# Binding an acidic helical surface on a HIT domain protein

A surface rich in carboxylates and exposed backbone is costly to cover, because polar groups that lose water need new partners. An antibody Fv faces this problem on a HIT domain-containing protein from Pseudomonadota, at a largely helical site that includes the chain's C-terminal end. All structures and binding effects here are computed predictions, not measurements.

Target sequence: MTNCVLCKDELKPEEGQLIWRGDDCRVIMVNDPDLPGFCRVIWNRHVAEMTDLSYGERDHLMTLVFAVEEAVRHVMHPDKVNIAALGNMVPHIHWHVIPRFKDDAFFPGSAWSKKTQETKASTLEARRKKSQELPAAIKSVIANLS

Starting design: VH: QVQLQESGPGLVKPSETLSLTCTVSGFLVGKGINHWVRQAPGKGLEWLGVILYGGITNYNTPFTSRLTISVDTSKNQFSLKLSSVTAADTAVYYCARAKGSVIAHWGQGTLVTVSS VL: EIVLTQSPDFQSVTPKEKVTITCRASQSIKSALHWYQQKPDQSPKLLIKHASTLLSGIPSRFSGSGSGTDFTLTINSLEAEDAATYYCQQNVQIPWTFGQGTKLEIK

The two are predicted to dock like this:
């Protein structure tokens, strides 16, 4: 039964944008109003835990996560990148790659914590505009992997 | 297109170190998953080891004390060194690269003979 | 270490016949079983990944099946160019291992 939202591989425009799709994985950019450049690397098949993947599959997935992080660093110039799996709400392997700024709404907490501040609207708009370069940058670094 | 090409001496004396280099073109060596596999004459394929993104290595158990796999990003190469070789190490050596989760790109192979 | 045992070691076959090669793993490897073809004096070539996924550019006469410990590579209507040695390979855990190979020759 494919009631998992990530199994359906359907992404509404208000949720985000598909950047890249491969045989085993896909990469999306999440439409998050507070965290421009927030990306996810998603395993295509329904697998709940990393250790249920073969060694080859783990190596492939993590290589993609690192490639996405490098693209996010190059394009967004964040103060820090957060990399997290989590998955309590959707038990389907996916990795979050999140550019973090000292002035973002959640800093120094996680993207799932209570907002601690408001980012200046002009700064957020500039980051959203910059994040539109991420699809091409991510496609480019992934093309260099294989 | 990705291309891999092995290079190095075809003859190595017993007890010495076998040293091979794989030149990668079309892709950045350090941004992928690179393997060494060998095949003794008339025999099957034997996985030797892998070097992952970021330089982490895993070696086949019998080789853990003798094998070193490394990356040179400036030359876009990765290499194999196998110390204390014997005649049993005579084989065709292949460098290879993963596509996704599986080895898919192979060099042409180079025969290394261990002989006095 | 996971041992992969192929059967048969060698088979002489007539063109247009159906050929079946088996690979048995010493423990479950789920679907992390891959098939390679190696023609004489050539590098191995990936045919099938993850037990049953045919690679782009590989003829549809090749198929794979199985999971757990028992896997099969099938060649429907063998062609002369299919004369080669076939290897199964697992990458569920380190060390990655290959089967001993199955050599197919054309009668």
């Amino acid at each position: 039964m494919t009631n998992c939202v990530l199994c359906k591989d359907e992404l509404k425009p208000e949720e985000g944008q598909l950047i890249w799709r491969g045989d085993d994985c896909r990469v999306i950019m999440v439409n998050d109003p507070d965290l421009p450049g927030f990306c996810r690397v998603i395993w295509n098949r329904h697998v709940a835990e990393m250790t249920d993947l073969s060694y080859g599959e783990r190596d492939h997935l993590m290589t993609l996560v690192f490639a996405v992080e490098e693209a996010v660093r190059h394009v967004m110039h964040p103060d820090k990148v957060n990399i997290a799996a989590l998955g309590n709400m959707v038990p389907h392997i996916h990795w979050h790659v999140i550019p973090r700024f000292k002035d973002d709404a959640f800093f120094p907490g996680s993207a799932w914590s209570k907002k601690t501040q408001e980012t200046k609207a002009s700064t957020l708009e500039a980051r959203r505009k910059k994040s539109q370069e991420l699809p091409a940058a991510i496609k480019s670094v992934i093309a260099n992997l294989s | 297109q990705v291309q891999l090409q092995e290079s190095g001496p075809g003859l190595v004396k017993p007890s010495e170190t076998l040293s091979l280099t794989c030149t990668v073109s079309g892709f950045l060596v350090g941004k992928g998953i690179n393997h060494w596999v060998r095949q003794a004459p008339g025999k099957g394929l034997e996985w030797l080891g892998v070097i992952l993104y970021g330089g982490i290595t895993n070696y086949n158990t019998p080789f853990t004390s003798r094998l070193t796999i490394s990356v040179d990003t400036s030359k876009n190469q990765f290499s194999l060194k196998l110390s204390s070789v014997t005649a049993a190490d005579t084989a065709v050596y292949y460098c290879a690269r993963a596509k996704g989760s599986v080895i898919a790109h192979w060099g042409q192979g180079t025969l290394v003979t261990v002989s006095s | 270490e996971i041992v992969l045992t192929q059967s048969p070691d060698f088979q002489s076959v007539t063109p247009k016949e159906k050929v079946t090669i088996t690979c048995r793993a010493s423990q479950s490897i789920k679907s992390a079983l891959h098939w390679y073809q190696q023609k004489p004096d050539q590098s191995p070539k990936l045919l099938i990944k993850h037990a049953s996924t045919l690679l782009s550019g590989i003829p549809s006469r090749f198929s794979g099946s199985g999971s757990g410990t028992d896997f099969t590579l099938t060649i429907n209507s063998l062609e002369a160019e299919d004369a080669a040695t076939y290897y199964c390979q697992q990458n569920v855990q380190i060390p990655w291992t290959f089967g001993q190979g199955t050599k197919l020759e054309i009668k």

Numbering is sequential along each chain. Antibody residues are marked heavy or light, and all others belong to the target. Each design is built from, and compared with, the best so far, called the working design.

## The heavy chain at Glu70

Q: What verdict would you give heavy Lys31 to Asn together with heavy Tyr53 to Met?

A: Unfavourable; predicted binding drops sharply. In the starting design, heavy Lys31 forms a salt bridge with Glu70, while heavy Tyr53 hydrogen-bonds to Glu70 and lies against Thr63 and Phe66. The variant cannot be placed reliably on the target. Losing both partners of one carboxylate is a plausible cause, though the two effects cannot be separated.

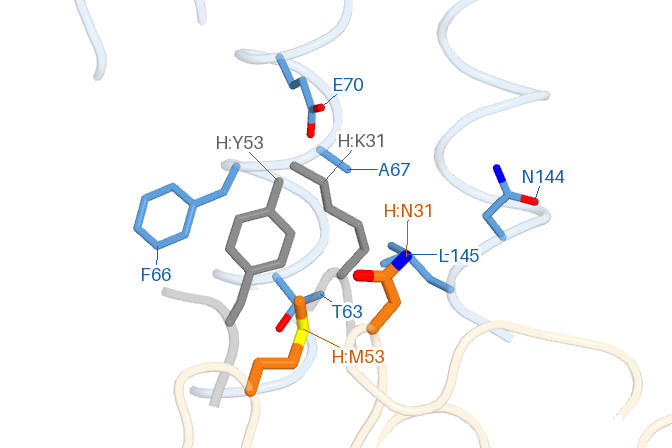
Heavy Lys31 to Asn and heavy Tyr53 to Met near Thr63, Phe66 and Glu70, with old side chains gray, new ones orange and target residues blue. These views use one predicted model apiece and draw its polar contacts as dashes; some don't hold up in repeat predictions, and the text doesn't count them.

## CDR-L3 and CDR-H3 at the target backbone

Q: Does light Asn91 to Ser weaken the interaction?

A: Yes, the modelled interaction is far weaker. Light Asn91 makes backbone-to-backbone hydrogen bonds with Tyr55 and Gly56, whereas serine yields no dependable binding geometry. Serine has the same backbone groups, so the asparagine side chain may help position them.

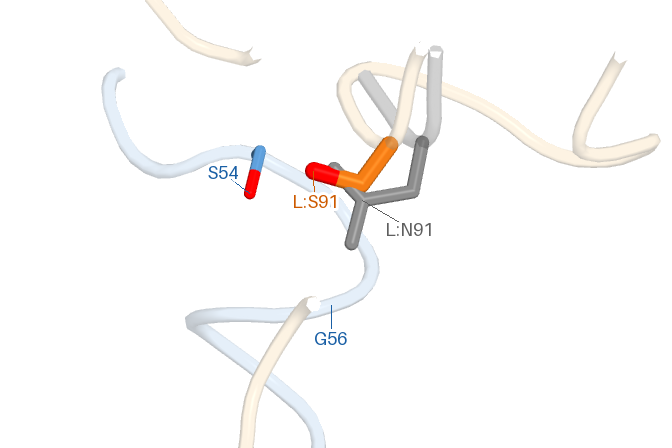
Light Asn91 to Ser, overlaid on the working design's pose beside Ser54 and Gly56.

Q: Does heavy Arg97 to Glu make this a better binder?

A: No, it is predicted to be a much worse one. Heavy Arg97 donates hydrogen bonds to the backbone of Asn144 and Leu145; with glutamate, the antibody's placement becomes uncertain. A carboxylate cannot donate those bonds, and its charge probably suits this acidic site poorly.

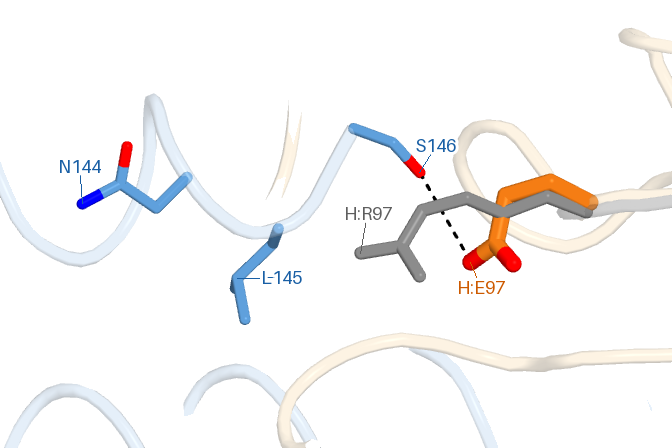
Heavy Arg97 to Glu beside Asn144, Leu145 and Ser146.

## CDR-H1 at the C-terminal end

Q: What are heavy Phe27 to Val and heavy Leu28 to Ile likely to do to binding?

A: Likely enhance it, by prediction, and both enter the working design. Heavy Phe27 spans Ala143 through Ser146, while the smaller valine meets only Asn144. Heavy Leu28 merely grazes Asn144, but isoleucine rests against it and adds a backbone hydrogen bond.

Elsewhere, heavy Lys31 gains contact with Asn144, heavy Tyr53 with Ala67 and light Gln93, marginally, with Tyr55, while heavy Arg97 loses its bond to Leu145. The pair may let the loop seat more comfortably, but neither substitution can be credited alone.

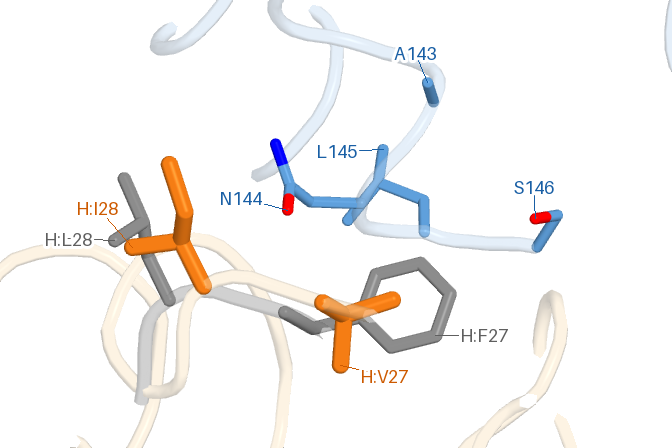
Heavy Phe27 to Val and heavy Leu28 to Ile beside Ala143 through Ser146.

## CDR-L3 and CDR-H3 along the helices

Q: What is your verdict on light Ile94 to Tyr?

A: Favourable; computed binding goes up, and the tyrosine is carried forward. Both side chains lie against Tyr55, but tyrosine also hydrogen-bonds to Asp59. Its ring appears to preserve the packing while its hydroxyl gives a carboxylate a partner.

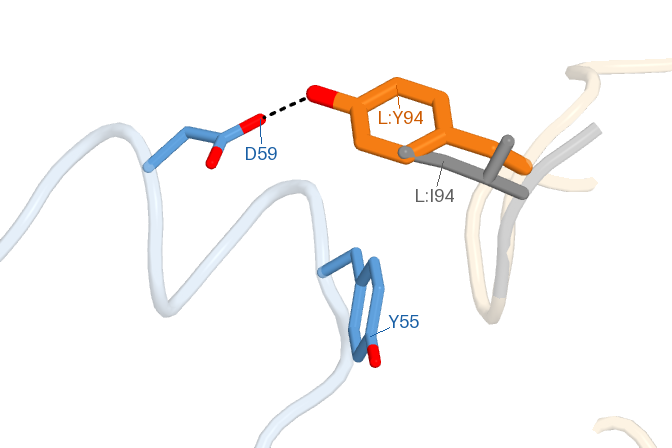
Light Ile94 to Tyr with Tyr55 and Asp59.

Q: Do heavy Gly100 to Leu and light Gln93 to Val weaken the interaction?

A: Yes, the predicted weakening is large. Heavy Gly100 only brushes His60 and Leu145; leucine presses against both and Asp23, adding a backbone hydrogen bond with Leu145. Light Val93 makes fuller contact with Tyr55. Heavy Ser101 trades contact with Gly56 for His60. The added contacts do not explain the loss, although covering Asp23 with hydrocarbon could be costly.

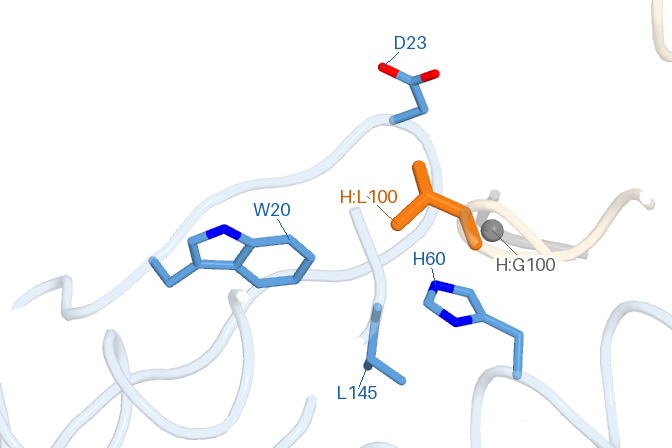
Heavy Gly100 to Leu among Trp20, Asp23, His60 and Leu145.

Q: Does heavy Arg97 to Lys make this a better binder?

A: No, predicted binding is about the same, so arginine stays. Lysine gives up the bond to Asn144 and only skims Leu145. Heavy Ile28 and heavy His105 also lose hydrogen bonds, while heavy Val2 and heavy Val27 gain contacts at the target's end. Set beside the glutamate result, this suggests that positive charge matters more than a particular bond.

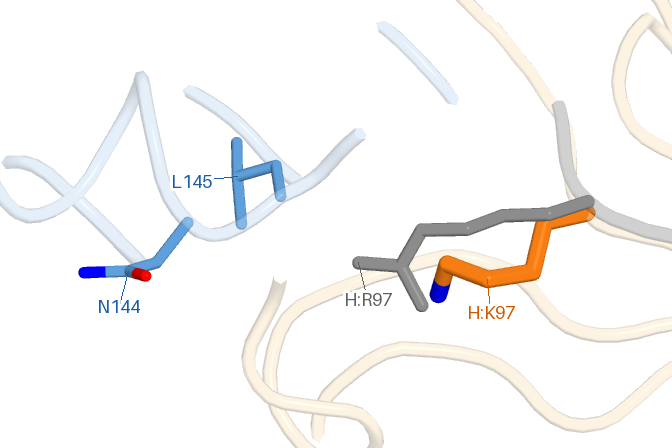
Heavy Arg97 to Lys beside Asn144 and Leu145.

Q: What is light Asn91 to His likely to do to binding?

A: It is expected to diminish it greatly. Histidine retains the backbone bonds with Tyr55 and Gly56 and adds hydrogen bonds to Ser54, while light Val92 loses its contact with Ser54. These changes offer no clear explanation; the ring may fit the loop less well than asparagine.

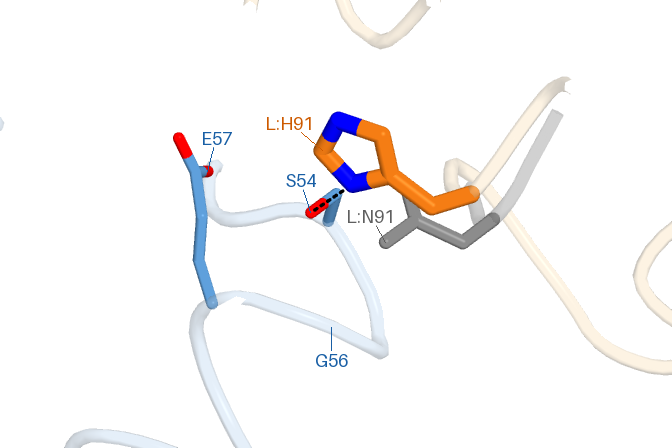
Light Asn91 to His near Ser54, Gly56 and Glu57.

## The contacts around Asn144 and Tyr55

Q: How would you judge heavy Ile28 to Leu together with light Val92 to Gln?

A: Neutral; modelled binding is essentially flat, and neither is kept. Heavy Leu28 preserves the packing and backbone bond at Asn144. Light Gln92, like valine, touches Ser54 and bonds to the Tyr55 backbone. Both positions seem tolerant, perhaps because their hydrogen bonds use the main chain.

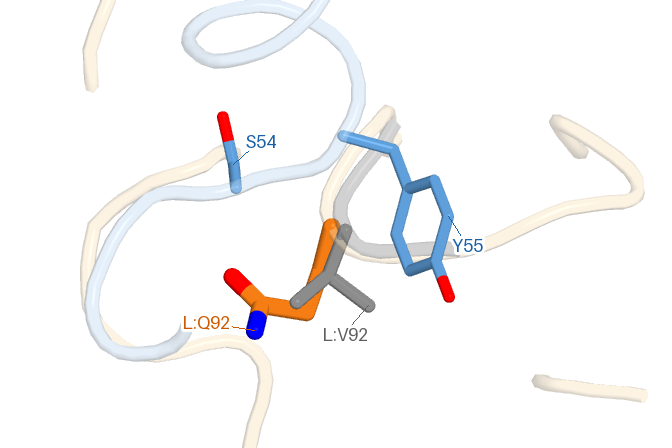
Light Val92 to Gln beside Ser54 and Tyr55.

Q: Do heavy Gly32 to Val and heavy Arg97 to Asn weaken the interaction?

A: Yes, severely in the prediction. Heavy Val32 rests on Leu145, which glycine hardly reaches, but heavy Asn97 loses the Asn144 bond and finds no lasting contact. Heavy Ile28 also loses its bond to Asn144, and heavy Lys99 leaves Ser146. The missing charge, the added bulk or both could be responsible.

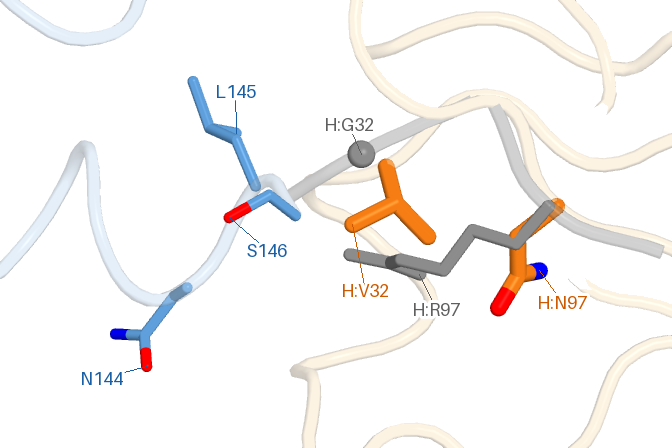
Heavy Gly32 to Val and heavy Arg97 to Asn near Asn144, Leu145 and Ser146.

## The stretch from Ser54 to Asp59

Q: Does heavy Ser101 to Arg make this a better binder?

A: No, a far worse one by computation. Heavy Ser101 sits against Gly56 and Glu57, and arginine leaves no trustworthy model of the complex. Despite the acidic neighbours, there is probably too little room for a long cationic side chain.

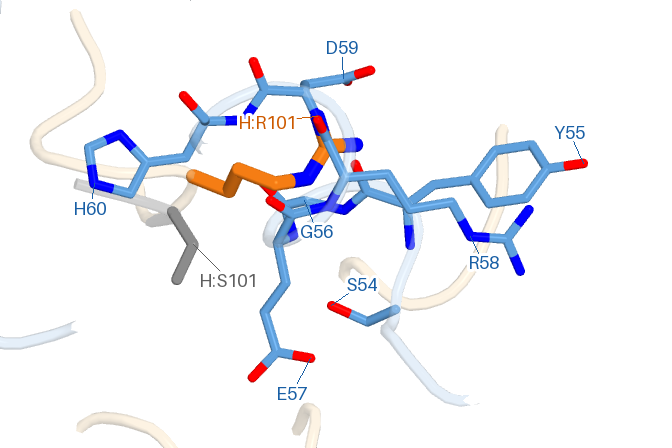
Heavy Ser101 to Arg, overlaid on the working design's pose along Ser54 through His60.

Q: What is light Val92 to Ser likely to do to binding?

A: Likely nothing, as modelled, and valine stays. Serine loses the packing against Ser54 but holds the backbone bond with Tyr55. As with glutamine, side-chain identity appears to matter little here.

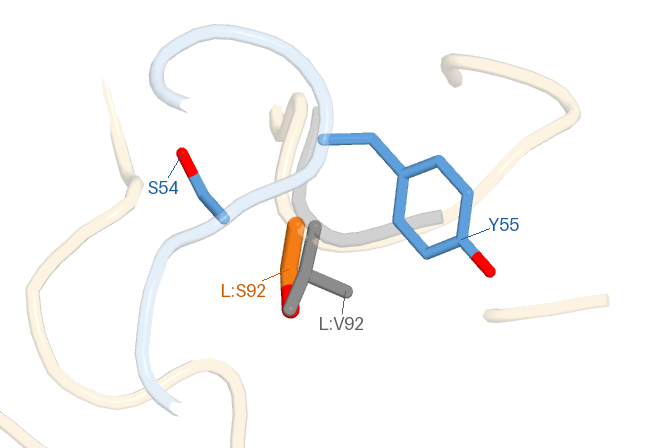
Light Val92 to Ser beside Ser54 and Tyr55.

Q: What verdict would you give light Asn91 to Phe?

A: Unfavourable; expected binding falls steeply. The arrangement with backbone bonds to Tyr55 and Gly56 gives way to an uncertain one. Since small serine also fares badly, bulk alone is an incomplete explanation; asparagine's particular shape and polarity may both count.

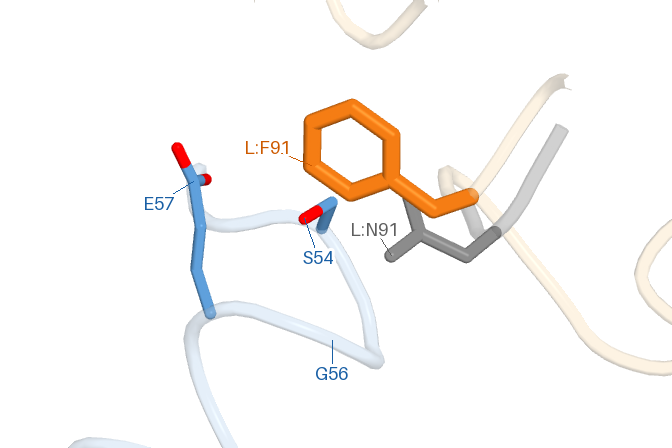
Light Asn91 to Phe near Ser54, Gly56 and Glu57.

Q: Do light His50 to Gln and light Asn91 to Arg weaken the interaction?

A: Yes, the computed interaction is much weaker. Light His50 has glancing contacts with Asp24 and Glu57, and glutamine keeps only the latter. Light Arg91 retains the backbone bonds, but heavy Ser101 loses Gly56, and heavy Lys99 and heavy His105 lose Ser146. The other replacements of light Asn91 cast suspicion on arginine, though this design does not isolate it.

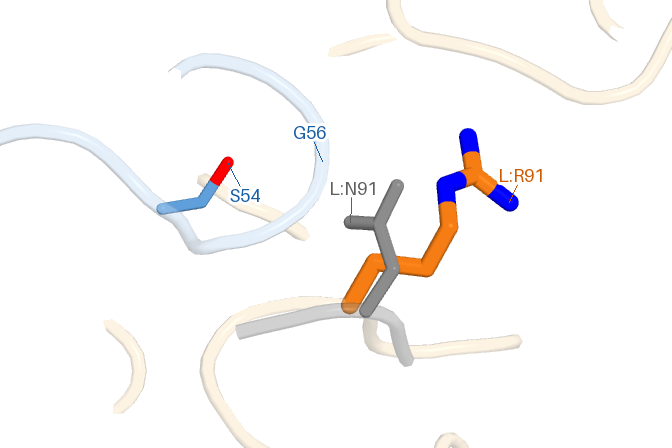
Light Asn91 to Arg beside Ser54 and Gly56.

Q: Does light Tyr94 to Gly make this a better binder?

A: No, it is predicted to be worse, so tyrosine stays. Glycine loses the hydrogen bond to Asp59 and most of the contact with Tyr55, supporting the idea that this position benefits from reaching both.

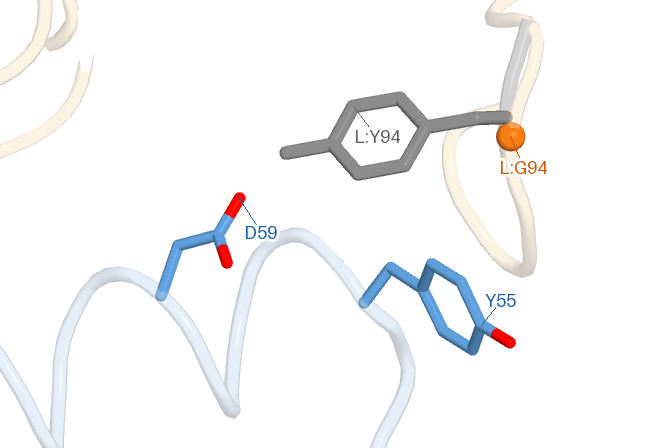
Light Tyr94 to Gly with Tyr55 and Asp59.

## The whole interface

The best design combines heavy Phe27 to Val, heavy Leu28 to Ile and light Ile94 to Tyr. Its predicted binding is far better than the starting design's, and its interface is modelled with confidence.

Final design: VH: QVQLQESGPGLVKPSETLSLTCTVSGVIVGKGINHWVRQAPGKGLEWLGVILYGGITNYNTPFTSRLTISVDTSKNQFSLKLSSVTAADTAVYYCARAKGSVIAHWGQGTLVTVSS VL: EIVLTQSPDFQSVTPKEKVTITCRASQSIKSALHWYQQKPDQSPKLLIKHASTLLSGIPSRFSGSGSGTDFTLTINSLEAEDAATYYCQQNVQYPWTFGQGTKLEIK

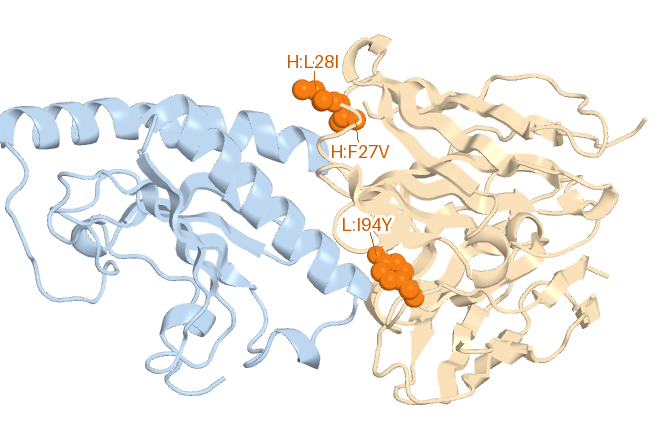
The final complex, with the target pale blue, the antibody pale orange and side chains that differ from the start as orange spheres.

Along the target's acidic helix, the predictions favour side chains that combine packing with polar pairing: light Tyr94 at Tyr55 and Asp59, and heavy Tyr53 with heavy Lys31 around Glu70. At the C-terminal end, they favour the branched pair heavy Val27 and heavy Ile28, plus arginine or lysine at heavy position 97. At the Tyr55 and Gly56 backbone, they prefer light Asn91 to every replacement tried, while light position 92 accepts valine, glutamine or serine.

They argue against negative charge at heavy position 97, a long side chain at heavy position 101 and removing the side chain at light position 94. Enlarging heavy Gly32 or heavy Gly100 also looks risky, although each is changed only alongside another substitution. Overall, the predictions favour well-placed polar partners and an undisturbed loop fit over simply adding contacts.